Target, a pilin assembly protein: MKIRELAQHWEENAKGRLTQTGYTIHLDVEAAARLAAICDMYPKRQPEELLGELIGAALEELEASFPYVKGSQVVATDEEGDPLYEDVGPTPRFLALSRRHLHELSSQNDKSKH

Starting antibody Fv, heavy and light variable domains: VH: QVQLQQSGPEVVKPGASVKMSCKASGYTFTNSLMHWVRQKPGQGLDWIGYIYIGDGVTDYDEKFKGKATLTSDTSTSTAYMELSSLRSEDTAVYYCARAIQNPKYPFIMSYWGQGTLVTVSS VL: DIVMTQSPDSLAVSLGERVTMNCKSSQSVLYRAFKVILLAWYQQKPGQSPKLLIYWASKRASGVPDRFSGSGSGTDFTLTISSVQAEDVAVYYCQQYYIGDTFGGGTKLEIK

Backbone model:
Amino acid sequence: MKIRELAQHWEENAKGRLTQTGYTIHLDVEAAARLAAICDMYPKRQPEELLGELIGAALEELEASFPYVKGSQVVATDEEGDPLYEDVGPTPRFLALSRRHLHELSSQNDKSKH
Amino acid sequence: QVQLQQSGPEVVKPGASVKMSCKASGYTFTNSLMHWVRQKPGQGLDWIGYIYIGDGVTDYDEKFKGKATLTSDTSTSTAYMELSSLRSEDTAVYYCARAIQNPKYPFIMSYWGQGTLVTVSS
Amino acid sequence: DIVMTQSPDSLAVSLGERVTMNCKSSQSVLYRAFKVILLAWYQQKPGQSPKLLIYWASKRASGVPDRFSGSGSGTDFTLTISSVQAEDVAVYYCQQYYIGDTFGGGTKLEIK
């Protein structure tokens, strides 16, 4: 693999899920102590990698925890023929917003090389 | 029953703009996504963008940014798309399609309008 | 962007034959929060609007006949018609709806 191909490989295989911009945060003391302990247990991993993975997992769990709130309107039927009601909870708006951000951020990653 | 009724065909000259409509009935118009899709003659389907009916959140495919503008009017249950700076290659059928906002069917285009033919010719 | 590639571009079969058509995405379309594959199939009959057939790669939409089935995972997906009927003459499109929306180029089905 030539050096130019290797650099391209790293960008594509550096988990093309990472953004170019980051966040700077201050953790609660107990959370920071837990993170430090985890970093000590896995010293070959970078702290920012571990934190990123933890935040990602937590956000996936948060999204999955949003309640379905049954509205009054039937919007479809399921495979058994039973009515499916609109969701008037937080999920529809969250999905609309997160889709837009995912599309935008993925586009920025595509344009960022070079 | 869910129905999406689109406005009639348009014939326009290059450089013009067109604004087409998609009137929804038979379901709750708000709290849902409305997608727009282009199909050029003899070609496949091309996603343009969506609008979330409620707070007006929009997203566009890159090639339609600045070209298409999606809006809605909840008082008339009508979604709109405006296409600007039309050229001959914009001749196509334009569909609206409703996404179901239920956890079982998120983001999918379950109901389609009949399409609006836009012809751009001099 | 996720590129969707369909094959074949067209095929012609006899009534009652089993048909399989393929769709490949340039990357995974798994939505991890719901653990579902954001891949759909549409049927467009001549002169008509597209109609949803399959969502989540393998689930039939309401009212779709049992002869239609979807399968696949990762980046490779198939639509199968177990016994082709005359009314199945159409173009079939796959679509990813994970990052934006991207359709495949379509597979045209004809009866010979």
């Amino acid at each position: 693999m030539k050096i130019r191909e290797l650099a391209q490989h790293w960008e594509e295989n550096a988990k093309g899920r990472l953004t170019q911009t980051g966040y700077t945060i201050h953790l609660d003391v107990e959370a920071a102590a837990r993170l430090a302990a985890i970093c000590d247990m896995y010293p070959k991993r970078q702290p920012e990698e571990l934190l990123g993975e933890l935040i990602g997992a937590a956000l996936e769990e948060l999204e999955a925890s949003f309640p379905y709130v049954k509205g009054s309107q039937v919007v479809a039927t399921d495979e058994e023929g039973d009515p499916l009601y609109e969701d008037v909870g937080p999920t529809p708006r969250f999905l609309a917003l997160s889709r837009r951000h995912l599309h935008e951020l993925s586009s920025q990653n595509d344009k960022s090389k070079h | 029953q869910v129905q999406l009724q689109q406005s009639g065909p348009e014939v326009v000259k290059p450089g013009a703009s067109v604004k087409m409509s998609c009137k929804a009935s038979g379901y709750t118009f708000t709290n849902s996504l409305m997608h727009w899709v282009r199909q050029k003659p003899g070609q496949g389907l091309d996603w343009i963008g969506y609008i979330y009916i409620g707070d007006g959140v929009t997203d566009y495919d890159e090639k339609f940014k600045g070209k298409a503008t999606l809006t809605s009017d909840t008082s008339t249950s009508t979604a709109y798309m405006e296409l600007s700076s039309l050229r001959s290659e914009d001749t196509a059928v334009y569909y609206c399609a409703r996404a179901i906002q239920n956890p079982k069917y998120p983001f999918i285009m379950s109901y389609w309008g009949q399409g609006t033919l836009v012809t751009v010719s001099s | 962007d996720i590129v969707m590639t369909q094959s074949p571009d067209s095929l012609a079969v006899s009534l009652g034959e089993r048909v399989t058509m393929n769709c490949k995405s340039s990357q995974s379309v798994l939505y991890r929060a719901f653990k579902v594959i954001l891949l759909a199939w549409y049927q467009q009959k001549p002169g008509q609007s597209p109609k949803l057939l399959i969502y989540w790669a393998s689930k039939r939409a309401s009212g779709v006949p049992d002869r239609f089935s979807g399968s696949g995972s990762g980046t490779d997906f198939t639509l199968t018609i177990s016994s082709v009927q005359a009314e199945d003459v159409a173009v079939y499109y796959c679509q990813q709806y994970y990052i934006g929306d991207t359709f495949g180029g379509g597979t045209k089905l004809e009866i010979k």

The antibody sits along a target helix that includes P92, L95, A96, R99, R100 and H103. It also reaches a helical patch around target E60 and E63, and strands and loops around target A76, Y85 and D87. Residues are numbered sequentially along each chain, without an antibody numbering scheme.

All structures and binding outcomes here come from computer prediction, not measurement. Each round is compared with the reference, the best design so far, which at first is the starting antibody.

## Round 1

What does light-chain R60E, in CDR-L2, do to binding?

Prediction: Computed binding stays about level. The arginine only grazes target E79, and the glutamate makes no lasting contact. A position this peripheral probably feels little of the charge reversal. The reference is unchanged.

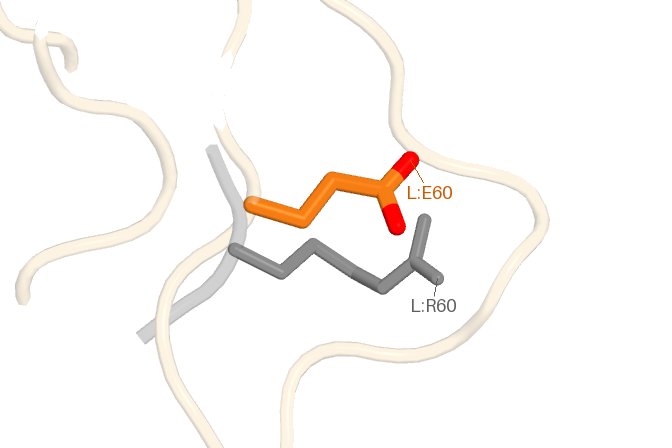
Light-chain R60E, with the old side chain gray and the new one orange; target residues, blue in these close-ups, are too distant to appear here. Only one of the repeated predictions is pictured each time, with dashes for its possible hydrogen bonds; some don't hold up in repeat predictions, and the text doesn't count them.

## Round 2

How do heavy-chain R98K and N102A fare together with light-chain Y98S?

Prediction: The set is predicted to be tolerated, and the reference stays. In CDR-H3, the lysine gains a salt bridge to target E86, while the alanine gives up a hydrogen bond to the backbone of target Y85. The small serine in CDR-L3 loses most of the tyrosine's contact with target L102. Gains and losses may cancel.

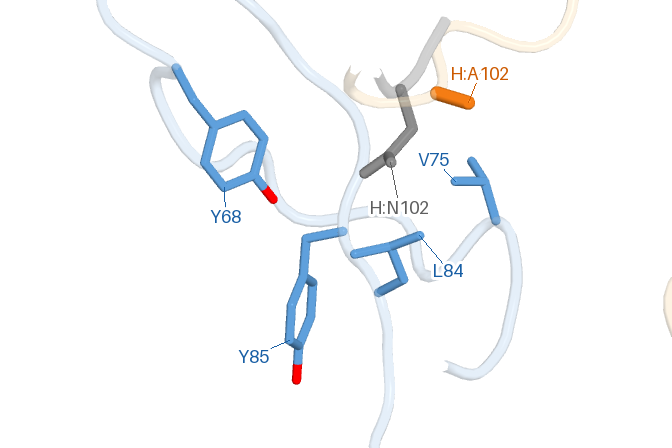
Heavy-chain N102A beside target Y68, V75, L84 and Y85.

## Round 3

What follows from heavy-chain Y52N with light-chain R32G and D101N?

Prediction: Computed binding goes down, so the mutations are dropped. The CDR-H2 tyrosine lies against target P92, R93 and A96, whereas the shorter asparagine only brushes A96. The light-chain mutations remove salt bridges from R32 to target E60 and from D101 to target R99. Lost aromatic packing and lost charge pairing are both plausible causes, and this round cannot separate them.

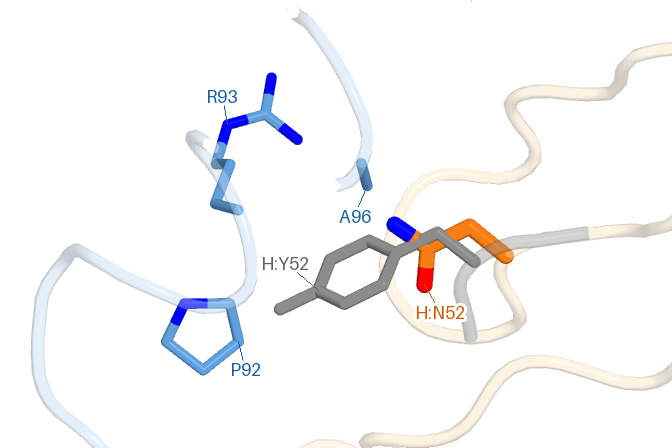
Heavy-chain Y52N with target P92, R93 and A96.

## Round 4

How does CDR-H3 respond to heavy-chain I100V, Q101L and P106G?

Prediction: Computed binding hardly moves, leaving the reference in place. The valine meets target V75 instead of A76. The leucine rests against target P92, replacing a backbone hydrogen bond to target D87, and the glycine loses the proline's contact with target L95. The new nonpolar contacts may offset the losses.

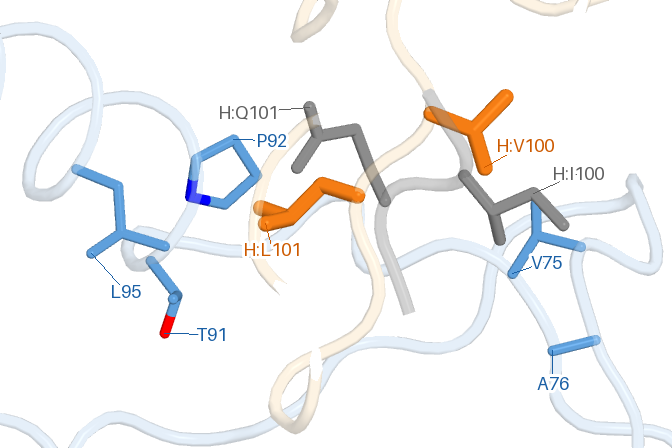
Heavy-chain Q101L and I100V near target V75, A76, P92 and L95.

## Round 5

What does heavy-chain I100V do alone?

Prediction: It is predicted to be neutral and is not kept. Contact again shifts from target A76 to V75, and light-chain S62 loses its hydrogen bond to target T77. Either branched, nonpolar side chain seems to suit this strand.

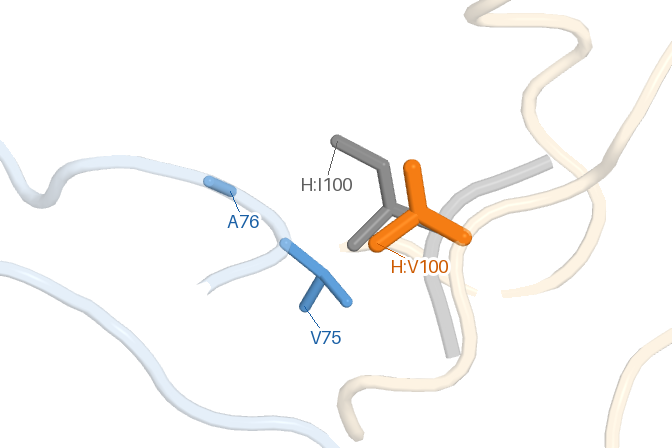
Heavy-chain I100V next to target V75 and A76.

## Round 6

What is the effect of heavy-chain D59W, in CDR-H2?

Prediction: This mutation is predicted to be damaging and is discarded. The aspartate lies against target R100 and H103 and hydrogen-bonds to the histidine, while tryptophan keeps only packing with H103. Heavy-chain W47 also loses target H103, and heavy-chain Y50 loses target R99 and R100. A small acid suits this basic surface, and the bulky ring probably displaces its neighbours.

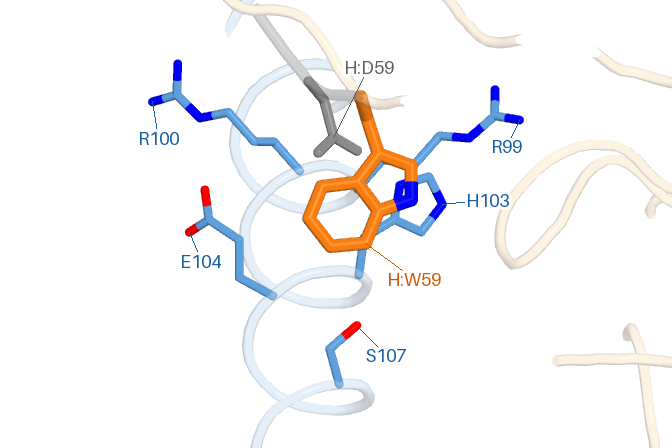
Heavy-chain D59W facing target R99, R100 and H103.

## Round 7

How does heavy-chain N102F perform alongside light-chain Y31N and G100A?

Prediction: Little changes in computed binding, and the reference stands. Phenylalanine trades the hydrogen bond to target Y85 for nonpolar contact with target V75. The CDR-L1 asparagine keeps the tyrosine's hydrogen bond to target E63 but not its packing against E63 and L95. The CDR-L3 alanine nestles against target H103, and its backbone hydrogen-bonds to target R99.

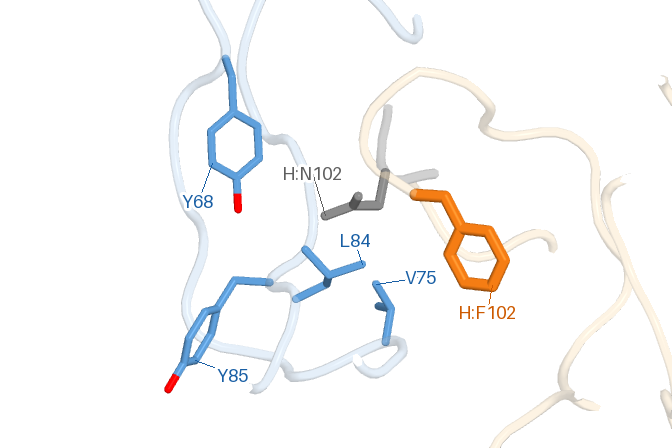
Heavy-chain N102F among target Y68, V75, L84 and Y85.

## Round 8

What happens with light-chain R32G by itself?

Prediction: The mutation is predicted to be tolerated, though not adopted. Glycine removes the CDR-L1 salt bridge to target E60, but also removes a positive charge near target R17, so the effects may balance. This points toward heavy-chain Y52N, light-chain D101N or the combination as the cause in round 3.

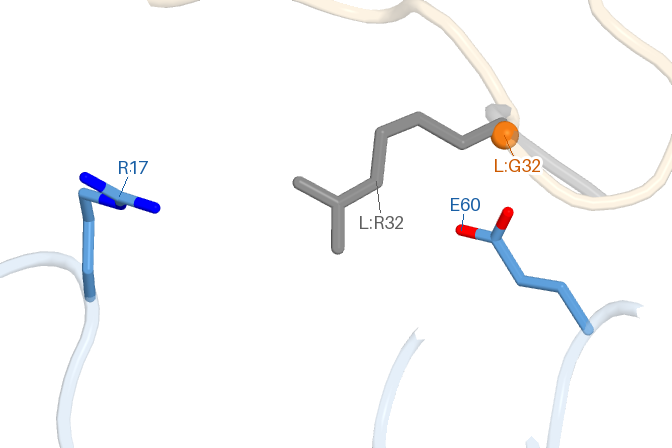
Light-chain R32G with target R17 and E60.

## Round 9

What does light-chain G100H do in CDR-L3?

Prediction: Computed binding goes down, and the glycine stays. Glycine only skims target R99 and H103, while histidine presses against H103 and hydrogen-bonds to it. However, heavy-chain Y50 loses its hold on target A96, R99 and R100. Since alanine is accommodated in round 7, the larger ring probably crowds this spot.

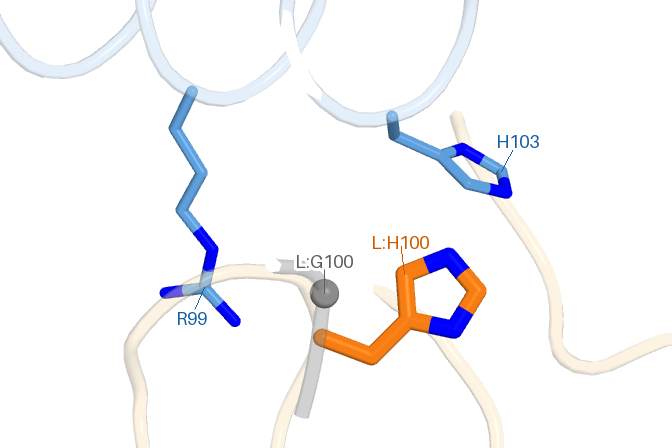
Light-chain G100H beside target R99 and H103.

## Round 10

What comes of heavy-chain Y50D and V57F plus light-chain D101E?

Prediction: The combination is predicted to be neutral, so the reference holds. In CDR-H2, aspartate replaces the tyrosine's packing and hydrogen bonds along the helix with a salt bridge to target R99. Phenylalanine covers target A96 and L97, where valine meets L97 and R100. The light-chain glutamate preserves the salt bridge to target R99. Charge pairing may compensate for the missing tyrosine.

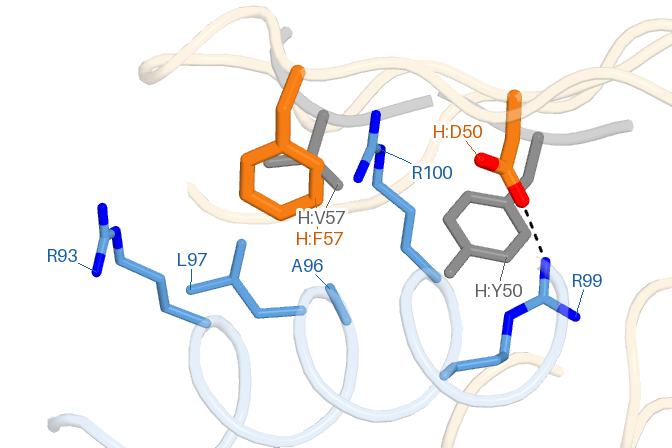
Heavy-chain V57F and Y50D along target A96, L97, R99 and R100.

## Round 11

How do heavy-chain D59W and P103L fare with light-chain Y31G?

Prediction: Computed binding goes down sharply, and the set is rejected. The variant has no reliable placement on the target, so its contacts cannot be read. In the reference, heavy-chain D59 engages target R100 and H103, heavy-chain P103 meets target Y68 and D87, and light-chain Y31 holds target E63 and L95. The drop exceeds that of D59W alone, suggesting that one or both of the other mutations add to the harm.

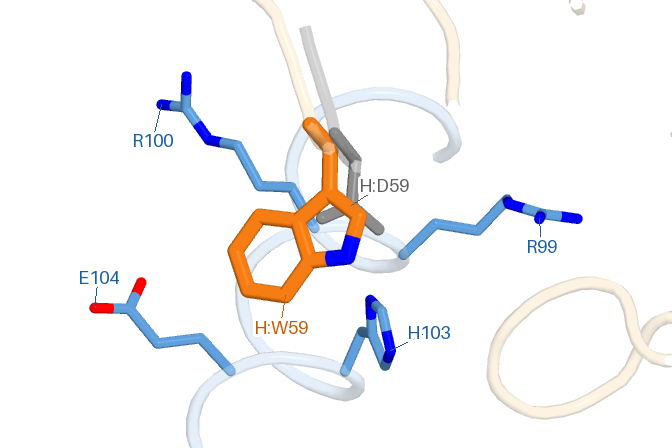
Heavy-chain D59W, laid onto the earlier design's pose, near target R99, R100 and H103.

## Round 12

What results from heavy-chain Q101W and N102W with light-chain R32Y?

Prediction: All together are predicted to be tolerated, without displacing the reference. Heavy-chain W101 spreads over target D87, P92 and L95, and heavy-chain W102 reaches target L84. These contacts replace hydrogen bonds to the backbone of target D87 and Y85. The tyrosine gives up the salt bridge to target E60. This part of CDR-H3 appears to have room for large rings.

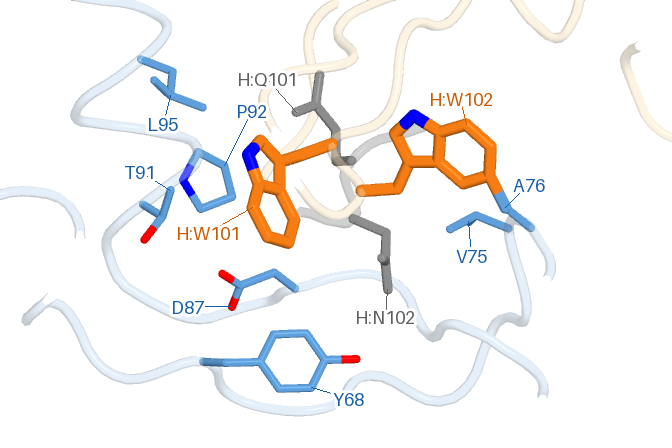
Heavy-chain Q101W and N102W near target V75, D87, P92 and L95.

## Round 13

What do heavy-chain T30I and K104G do together with light-chain F34H?

Prediction: Computed binding is essentially unchanged, as is the reference. Heavy-chain position 30, in CDR-H1, makes no lasting contact with either side chain. The CDR-H3 glycine loses a salt bridge to target E79. In CDR-L1, histidine exchanges packing against target L95 for a hydrogen bond to target E63, which may make up some of the loss.

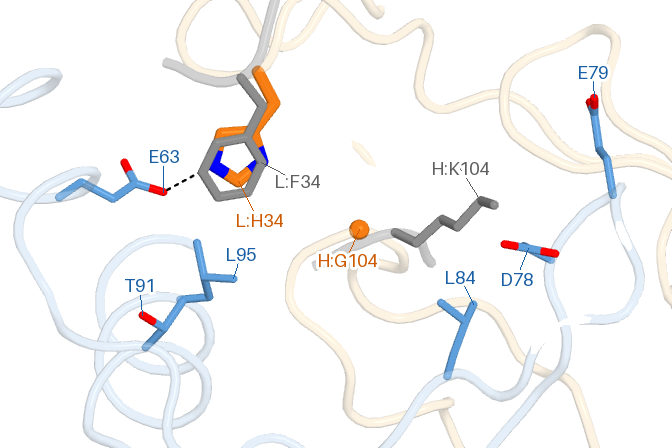
Light-chain F34H and heavy-chain K104G with target E63, E79 and L95.

## Round 14

What is the effect of heavy-chain G54K, V57I and N102F?

Prediction: The set is predicted to be advantageous and becomes the reference. In CDR-H2, isoleucine keeps the valine's contacts with target L97 and R100 and adds A96, while position 54 stays out of steady contact. Phenylalanine again swaps the hydrogen bond to target Y85 for packing against V75. Elsewhere, heavy-chain Y105 moves from target L84 to L95. Fuller nonpolar coverage may explain the gain, but no mutation is isolated, and N102F also appears in the neutral round 7.

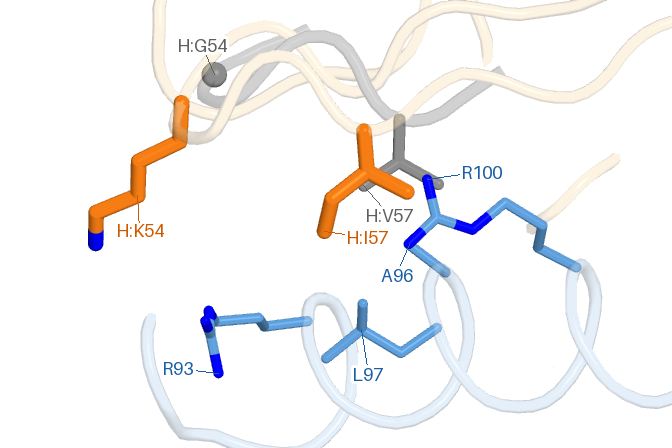
Heavy-chain V57I and G54K near target R93, A96, L97 and R100.

## Round 15

How does light-chain G100A fare on this reference?

Prediction: Computed binding holds steady, and the mutation is not carried forward. Both residues hydrogen-bond to target R99 through their backbone, and the added methyl touches target H103. Light-chain Q27 loses a hydrogen bond to target R17. Alanine seems small enough to fit where histidine does not.

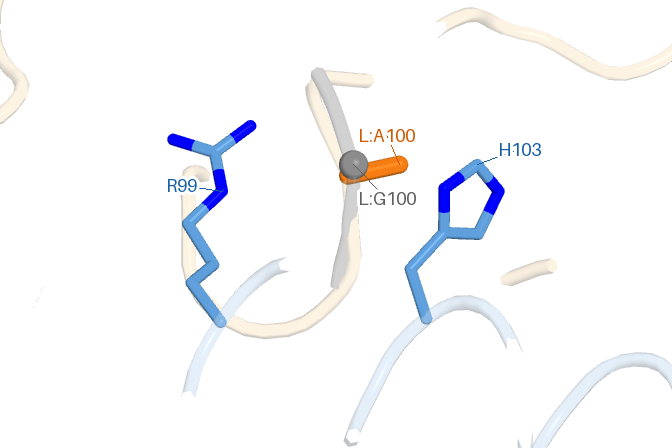
Light-chain G100A next to target R99 and H103.

## Round 16

What does heavy-chain Y105K do in CDR-H3?

Prediction: Computed binding goes up, and this variant becomes the reference. The tyrosine rests against target L95, whereas lysine only grazes T91 and L95, so its own contacts do not explain the gain. Elsewhere, heavy-chain R98 forms a salt bridge to target E86, heavy-chain N31 meets target V88, and heavy-chain Y50 settles against target A96. Light-chain Y31 and F34 lose target L95. Removing the ring may let the loops reseat more favorably.

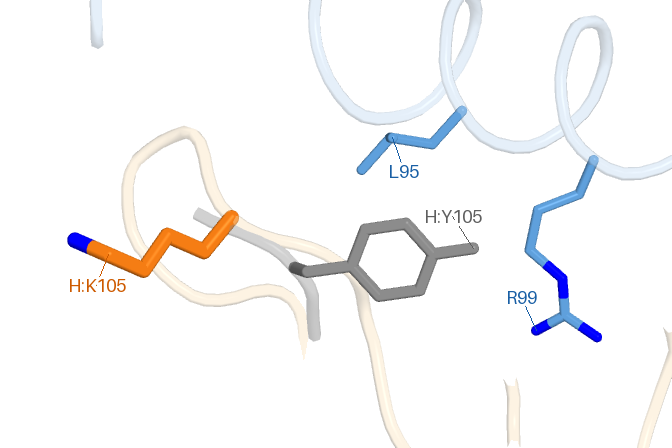
Heavy-chain Y105K with target L95 and R99.

## Round 17

What follows from heavy-chain Q101V?

Prediction: It is predicted to be tolerated, and the reference is retained. Valine keeps the glutamine's backbone hydrogen bond to target D87 and its packing against D87 and P92, and adds contact with target E86. A bond between backbones needs no particular side chain, which may explain the indifference.

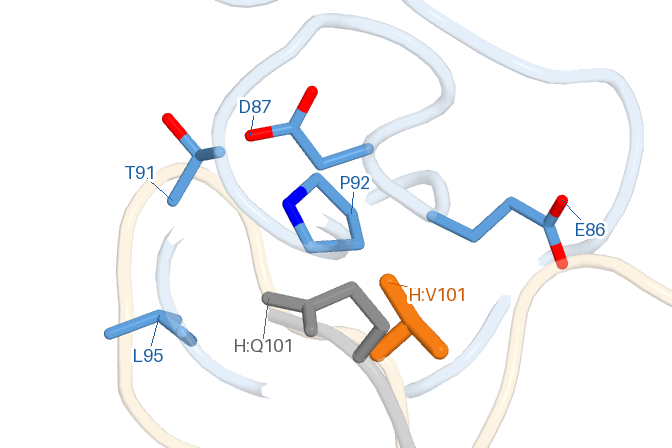
Heavy-chain Q101V beside target E86, D87 and P92.

## What this target wants

The best design comes from round 16 and carries heavy-chain G54K, V57I, N102F and Y105K. Its computed binding is far better than that of the start, and its modelled interface is moderately confident.

Final sequence: VH: QVQLQQSGPEVVKPGASVKMSCKASGYTFTNSLMHWVRQKPGQGLDWIGYIYIKDGITDYDEKFKGKATLTSDTSTSTAYMELSSLRSEDTAVYYCARAIQFPKKPFIMSYWGQGTLVTVSS VL: DIVMTQSPDSLAVSLGERVTMNCKSSQSVLYRAFKVILLAWYQQKPGQSPKLLIYWASKRASGVPDRFSGSGSGTDFTLTISSVQAEDVAVYYCQQYYIGDTFGGGTKLEIK

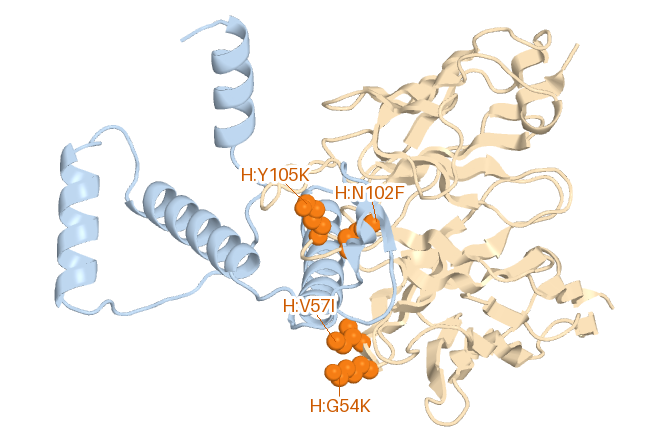
The final complex, with the target pale blue, the binder pale orange and side chains that differ from the start as orange spheres.

The predictions favor close coverage of the target helix from P92 to S106. That means an aromatic at heavy-chain 52 over target P92, R93 and A96, and a nonpolar residue at heavy-chain 57 against target A96 and L97. Heavy-chain F107 and light-chain I99 cover target L95 and L102 respectively, though neither is tested by mutation.

The helix's basic residues pair with acids: heavy-chain D55 with target R93, heavy-chain D59 with target R100 and H103, and aspartate or glutamate at light-chain 101 with target R99. In CDR-H3, lysine is favored over tyrosine at heavy-chain 105, while heavy-chain 101 and 102 accept varied side chains. Light-chain 32 and 60 appear to matter little.

The predictions disfavor bulk near target H103, whether tryptophan at heavy-chain 59 or histidine at light-chain 100, where glycine or alanine fits. They also argue against giving up the heavy-chain Y52 ring and the light-chain D101 charge together.